The target was a UPF0033 domain-containing protein from Actinomycetes: MSHVVDARGKRCPLPVIMLAKLAANQPPGTRIEVLADDPAAAVDIPAWCRMRGHTFVAAAGDAYTVELKG

The starting binder was a nanobody of 124 residues: QVQLVESGGGMVQPGGSLRLSCAASGFFFDFYAMAWVRRAPGKGPEWVSTIIFDGNRTYYADSVKGRFTISRDNAKNTLYLQMNSLKPEDTALYYCARGFSLTRGRSLRDLDYWGQGTQVTVSS

Folding the sequences together gives this model.
């Protein structure tokens, strides 16, 4: 469980681009934590998950947890 | 570097139609909301329409609803605006603009890069 995207200080859509690049190299079921402090991430990360079929697991503060479909 | 190149402008009679295109390069087009903005002679910029990153939602200014249709082709990195039932008040320089996120771009403040524009003139 060491899949972390630290995108604090980055404006959207960069946190989602970074998430997508990491996700492309991971097997189904992988959980990824995204750290993002741009308020747009709260909308963009779930939207990306819906488009790709991934599960948006949770948000807490600046941390967003995604599970890759599988 | 980011480039947005508009085309498809021209002169048309009231009631006519035009289709604008915007060729995008230098960025991951399918991660950005995209917008059309226009500037009429002697006026400030007016937001026209926005489409979110995957094309699943579109938004329009009240002045163009029912007449204009925004679309995108992410495989070709191209944004479109189909303009029907054109009126003289639609005369403007039309800009393609990039939003700050997958879904933001419905306010001028949410747009970080603009093209050079393509002129649309609707005259009797």
């Amino acid at each position: 469980m060491s899949h972390v995207v630290d995108a604090r200080g980055k404006r959207c859509p960069l946190p989602v681009i970074m998430l997508a690049k990491l996700a492309a190299n991971q097997p189904p079921g992988t959980r990824i934590e995204v750290l993002a402090d741009d308020p747009a991430a709260a909308v963009d990360i779930p939207a990306w998950c819906r488009m790709r079929g991934h599960t948006f697991v949770a948000a807490a503060g600046d941390a967003y947890t995604v599970e890759l479909k599988g | 570097q980011v480039q947005l190149v508009e085309s498809g402008g021209g002169m048309v009679q009231p009631g006519g139609s035009l289709r604008l295109s915007c060729a995008a390069s230098g960025f991951f087009f399918d991660f950005y909301a995209m917008a059309w903005v226009r500037r009429a002679p002697g006026k400030g910029p007016e937001w026209v329409s926005t489409i979110i990153f995957d094309g699943n939602r579109t938004y329009y200014a009240d002045s163009v609803k029912g007449r204009f249709t925004i679309s995108r082709d992410n495989a070709k990195n191209t944004l479109y605006l189909q303009m029907n039932s054109l009126k003289p008040e639609d005369t403007a320089l039309y800009y393609c603009a990039r939003g700050f996120s997958l879904t933001r771009g419905r306010s001028l403040r949410d747009l970080d890069y603009w093209g050079q524009g393509t002129q649309v003139t609707v005259s009797s």

The site spanned two helical stretches of the target, one bearing Val16, Ile17 and Ala20, the other running from Ala40 to Met51, with Cys12, Pro13 and Asp38 in loops. At the outset, the binder's CDR1 loop lay against Pro13 and the first stretch, CDR2 against Ala47 and Met51, and CDR3 against Pro13, Val16, Val43 and Asp44. Residues are numbered sequentially along each chain, not by an antibody scheme. All structures and changes in binding were computed, and none was measured. Each candidate was made from, and compared with, the best design so far, called the reference.

With Asp54Phe, in CDR2, predicted binding went down. The aspartate had rested against the target's Met51. Although aromatic rings often pair well with methionine, this candidate could not be placed reliably on the target, so the cause of the loss remained uncertain.

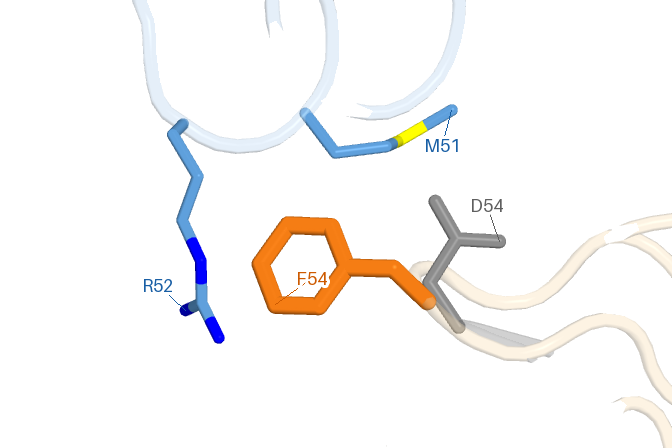
Asp54Phe, with the old side chain in gray, the new one in orange and the target's Met51 and Arg52 in blue. In every panel, a dashed line is a polar contact in that particular model; the text counts only contacts that most of the models share.

As a result of Phe31Val, in CDR1, predicted affinity was lost. The ring had covered a nonpolar patch formed by the target's Pro13, Val16, Ile17 and Ala20. No dependable pose emerged with valine, which is also hydrophobic but was probably too short to span the patch.

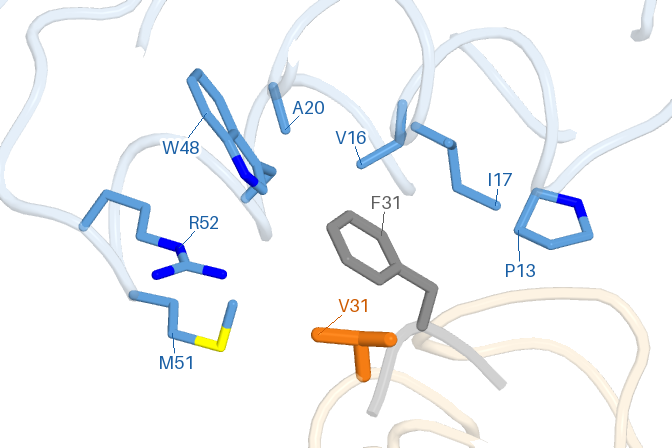
Phe31Val beside target residues including Pro13, Val16, Ile17 and Ala20.

For the binder carrying Tyr32Pro, modelled association was disfavored relative to the reference. The tyrosine had lain against the target's Pro13, and the candidate's position on the target was uncertain. Proline removes the aromatic ring and restricts the backbone, either of which could have unsettled CDR1.

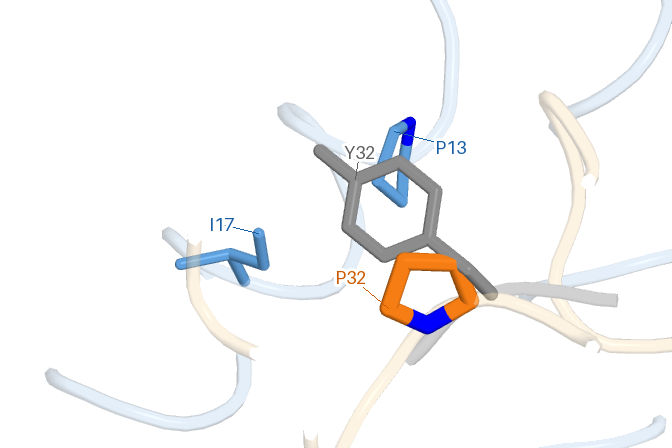
Tyr32Pro with the target's Pro13 and Ile17.

Once Phe100Ser was introduced into CDR3, the nanobody became a far tighter binder in the prediction. Both side chains only grazed the target's Cys12 and Pro13, and the new contacts arose elsewhere: binder Phe53 met target Trp48, and binder Thr103 added a backbone hydrogen bond to target Asp44. Removing a bulky, little-used ring may have let the loop settle. This candidate became the reference.

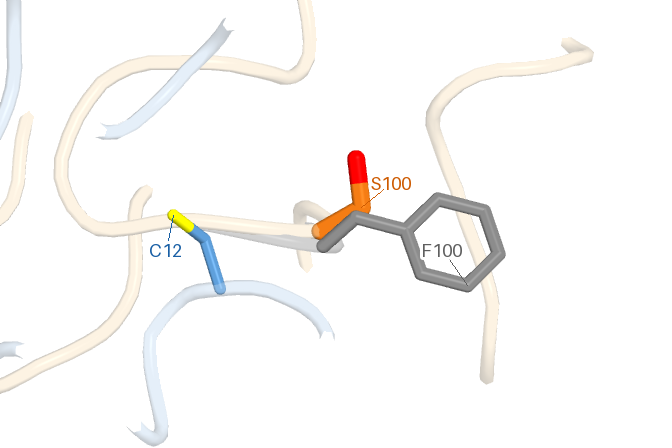
Phe100Ser next to the target's Cys12.

With Ser101Gly, computed binding deteriorated. The serine had leaned on the target's Cys12 and hydrogen-bonded to Asp44, whereas glycine, lacking the hydroxyl, only brushed these residues and Pro13. The binder's Phe53 and Asp54 also lost their respective contacts with target Trp48 and Met51, suggesting a disturbance that reached beyond CDR3.

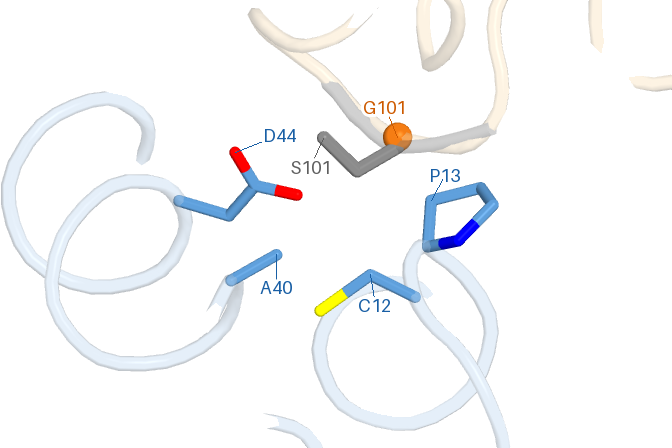
Ser101Gly among the target's Cys12, Pro13, Ala40 and Asp44.

The interaction made by the Asn56Ser candidate was predicted to gain strength over the reference. This CDR2 asparagine had skimmed the target's Arg50, while serine made no lasting contact, and binder Phe53 no longer rested on target Trp48. The contacts did not explain the gain. The substitution was carried forward alongside Phe100Ser.

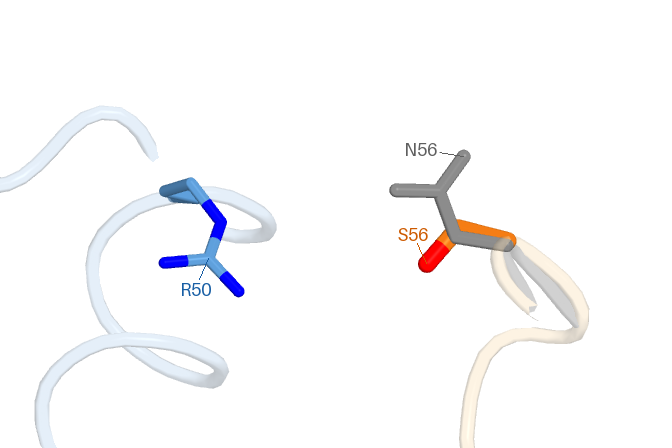
Asn56Ser with the target's Arg50.

With Ser100Leu, predicted binding went down sharply. Leucine made only glancing contact with the target's Arg11, Cys12 and Pro13, and the backbone hydrogen bond between binder Thr103 and target Asp44 disappeared. That bond had also been absent with phenylalanine here, suggesting that both side chains hindered the seating of CDR3.

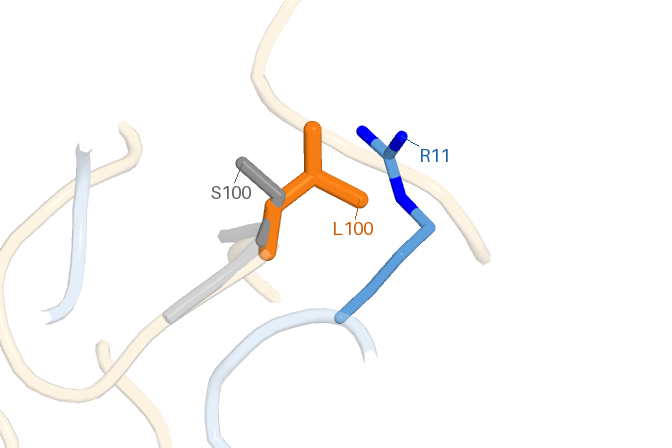
Ser100Leu near the target's Arg11.

As a result of Phe28Leu, modelled affinity was gained. The CDR1 ring had lain against the target's Ile17 and Lys21 in the starting design, but in the reference it scarcely reached Ile17. Leucine settled against that residue, plausibly a better fit between two aliphatic side chains. It joined Ser56 and Ser100 in the new reference.

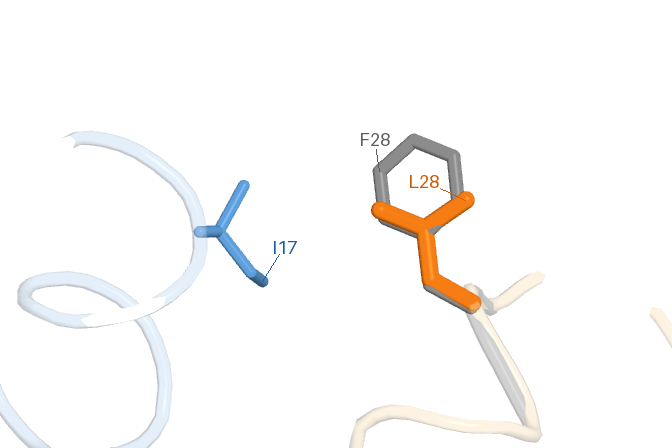
Phe28Leu beside the target's Ile17.

For the binder carrying Ser100Met, association was predicted to be less favorable. Methionine merely brushed the target's Arg11, Cys12 and Pro13, while a salt bridge that the reference made between binder Arg104 and target Asp38 was lost. The binder's Thr103 kept its backbone hydrogen bond, perhaps because a flexible, unbranched chain was easier to accommodate than leucine.

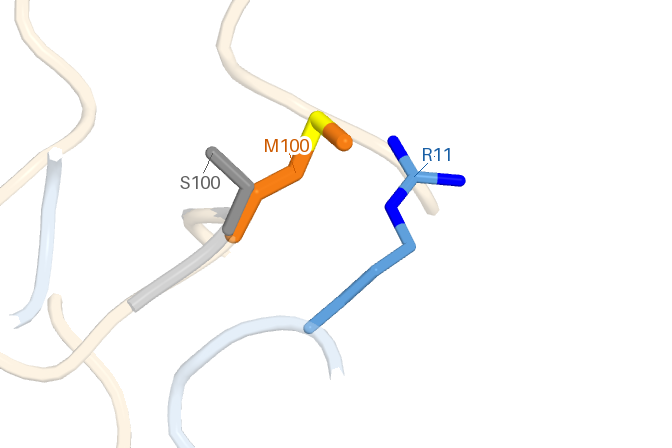
Ser100Met near the target's Arg11.

Once Phe53Gly was introduced, the nanobody was expected to be a far weaker binder. The CDR2 ring had covered the target's Ala47, Trp48 and Met51, and glycine kept only a trace of contact with Met51. The binder's Ile52 and Leu102 now met that methionine, but Leu102 gave up target Pro13 and Val16. The rearrangement apparently could not replace the lost hydrophobic packing.

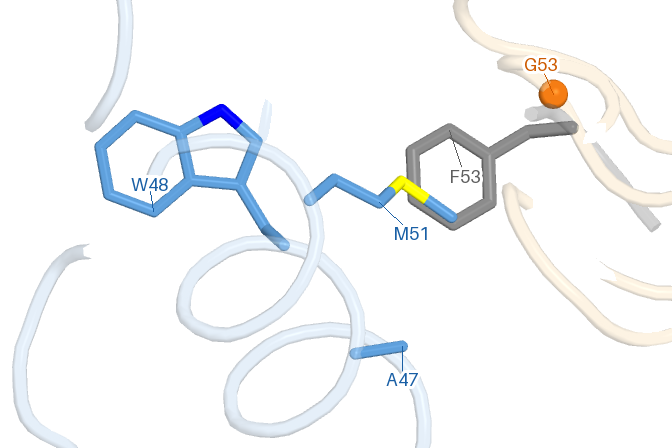
Phe53Gly facing the target's Ala47, Trp48 and Met51.

With Arg57Tyr, in CDR2, computed binding fell below that of the reference. The arginine had held a positive charge close to the target's Arg50. Tyrosine removed this pairing of like charges but hardly engaged Arg50, and binder Ser101 lost its packing against target Cys12, which may have outweighed any relief.

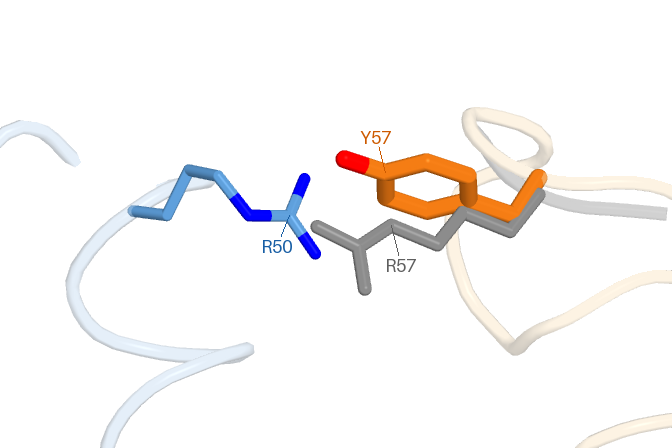
Arg57Tyr with the target's Arg50.

The interaction made by the Arg57Ser candidate kept about the predicted strength of the reference. Serine also removed the charge near target Arg50 and made no persistent contact of its own. Since neither neutral replacement helped, the repulsion probably cost little. Arg57 was retained.

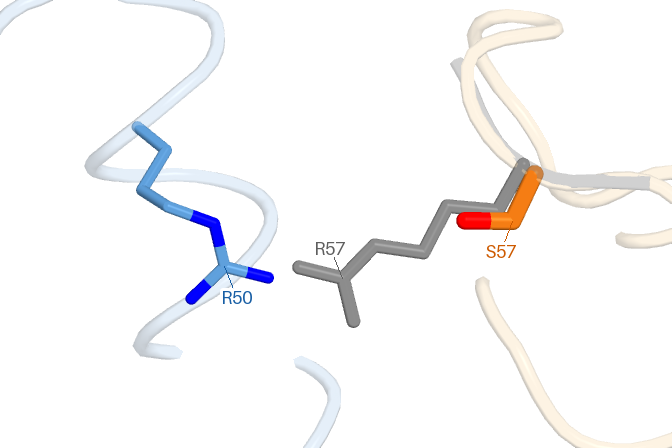
Arg57Ser with the target's Arg50.

With Leu102Arg, predicted binding dropped steeply. This CDR3 leucine had nestled among the target's Pro13, Val16, Asp44 and Trp48, with a backbone hydrogen bond to Asp44. Arginine might in principle pair with the aspartate, but no trustworthy pose was found. A long, charged side chain was probably ill suited to the otherwise nonpolar surroundings.

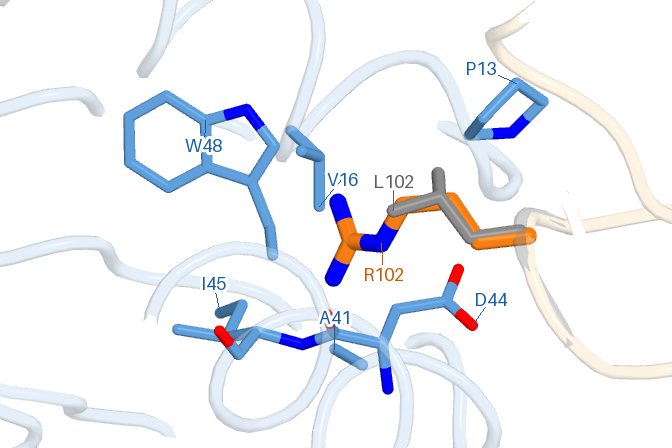
Leu102Arg laid onto the reference's pose, with target residues including Pro13, Val16, Asp44 and Trp48.

As a result of Tyr32Phe, computed affinity was neither appreciably gained nor lost. Phenylalanine rested on the target's Pro13 as tyrosine had, implying that the hydroxyl contributed little. The reference kept its tyrosine.

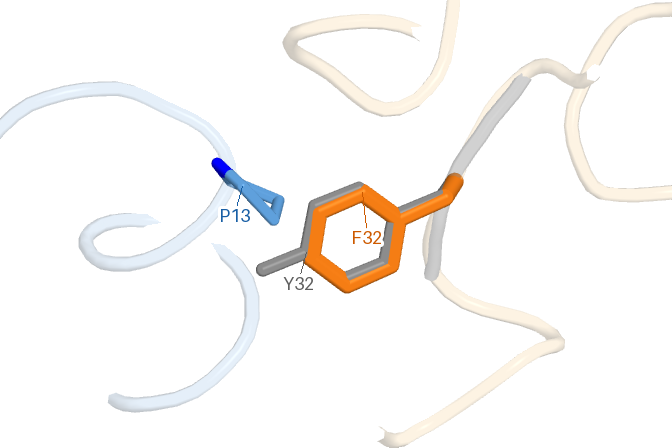
Tyr32Phe beside the target's Pro13.

For the binder carrying Ser100Trp, modelled association was strongly disfavored. Unlike serine, tryptophan made real packing contacts, with the target's Arg11, Cys12 and Ala40. However, binder Ser101 lost both its packing against target Cys12 and its hydrogen bond to Asp44, and binder Thr103 lost its backbone bond to the same aspartate. The added surface seemed a poor exchange for this polar network.

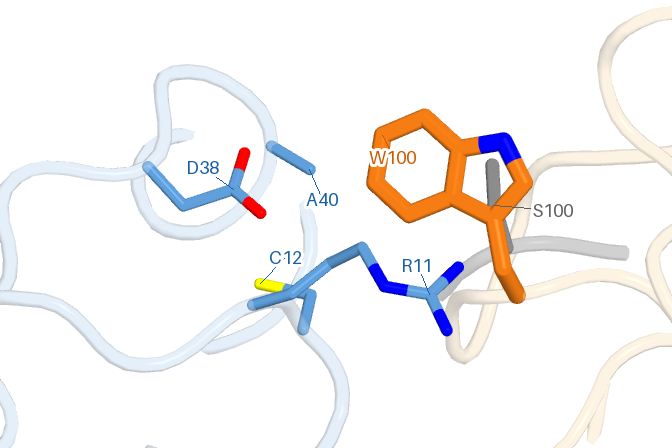
Ser100Trp among the target's Arg11, Cys12, Asp38 and Ala40.

Once Tyr32Trp was introduced, the nanobody was predicted to bind about as tightly as before. The larger ring still lay on the target's Pro13, consistent with a position that needed an aromatic face but was tolerant of its size. The reference was unchanged.

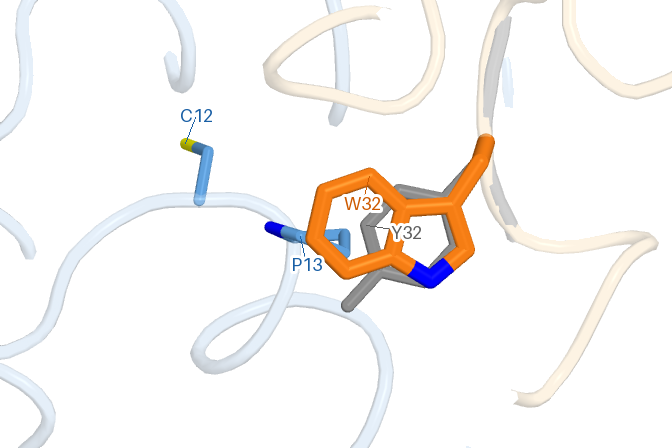
Tyr32Trp with the target's Cys12 and Pro13.

The interaction made by the Phe31Thr candidate was predicted to be much weaker than that of the reference. Without the ring over the target's Pro13, Val16, Ile17 and Ala20, the binder again had no reliable placement. Threonine resembles valine in shape, so its larger penalty may have reflected a polar hydroxyl added to an already short reach.

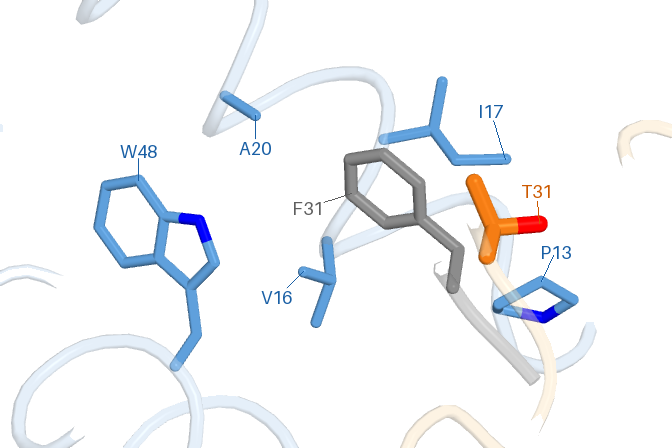
Phe31Thr with the target's Pro13, Val16, Ile17, Ala20 and Trp48.

The best design overall carried Phe28Leu + Asn56Ser + Phe100Ser. It was predicted to bind far better than the starting nanobody, and its interface was modelled with confidence.

Its sequence was: QVQLVESGGGMVQPGGSLRLSCAASGFLFDFYAMAWVRRAPGKGPEWVSTIIFDGSRTYYADSVKGRFTISRDNAKNTLYLQMNSLKPEDTALYYCARGSSLTRGRSLRDLDYWGQGTQVTVSS

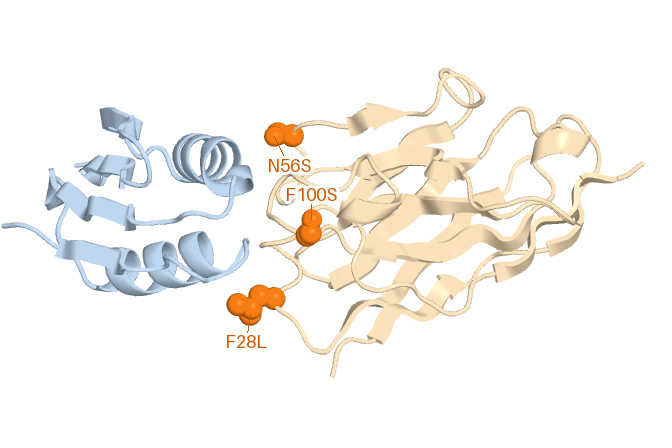
The final complex, with the target in pale blue, the binder in pale orange and the side chains that differ from the start as orange spheres.

Taken together, the predictions favored a binder that covered the target's nonpolar patches while hydrogen-bonding to its Asp44. Three large hydrophobic binder residues supplied the cover: Phe31 over the target's Pro13, Val16, Ile17 and Ala20, Phe53 over Ala47, Trp48 and Met51, and Leu102 bridging the two helical stretches. They were supported by leucine at binder position 28, any of the three aromatic residues tried at 32, and aspartate rather than phenylalanine at 54. In CDR3, the small hydroxyl-bearing Ser101 and Thr103 joined Leu102 in bonding to target Asp44, and Arg104 paired with target Asp38, although positions 103 and 104 were never varied.

Serine was preferred at binder position 56 and especially at 100, where every larger, hydrophobic residue fared worse, even one that touched more of the target. The predictions also argued against shrinking the rings at 31 or 53, and against proline at 32, tyrosine at 57, glycine at 101 and arginine at 102.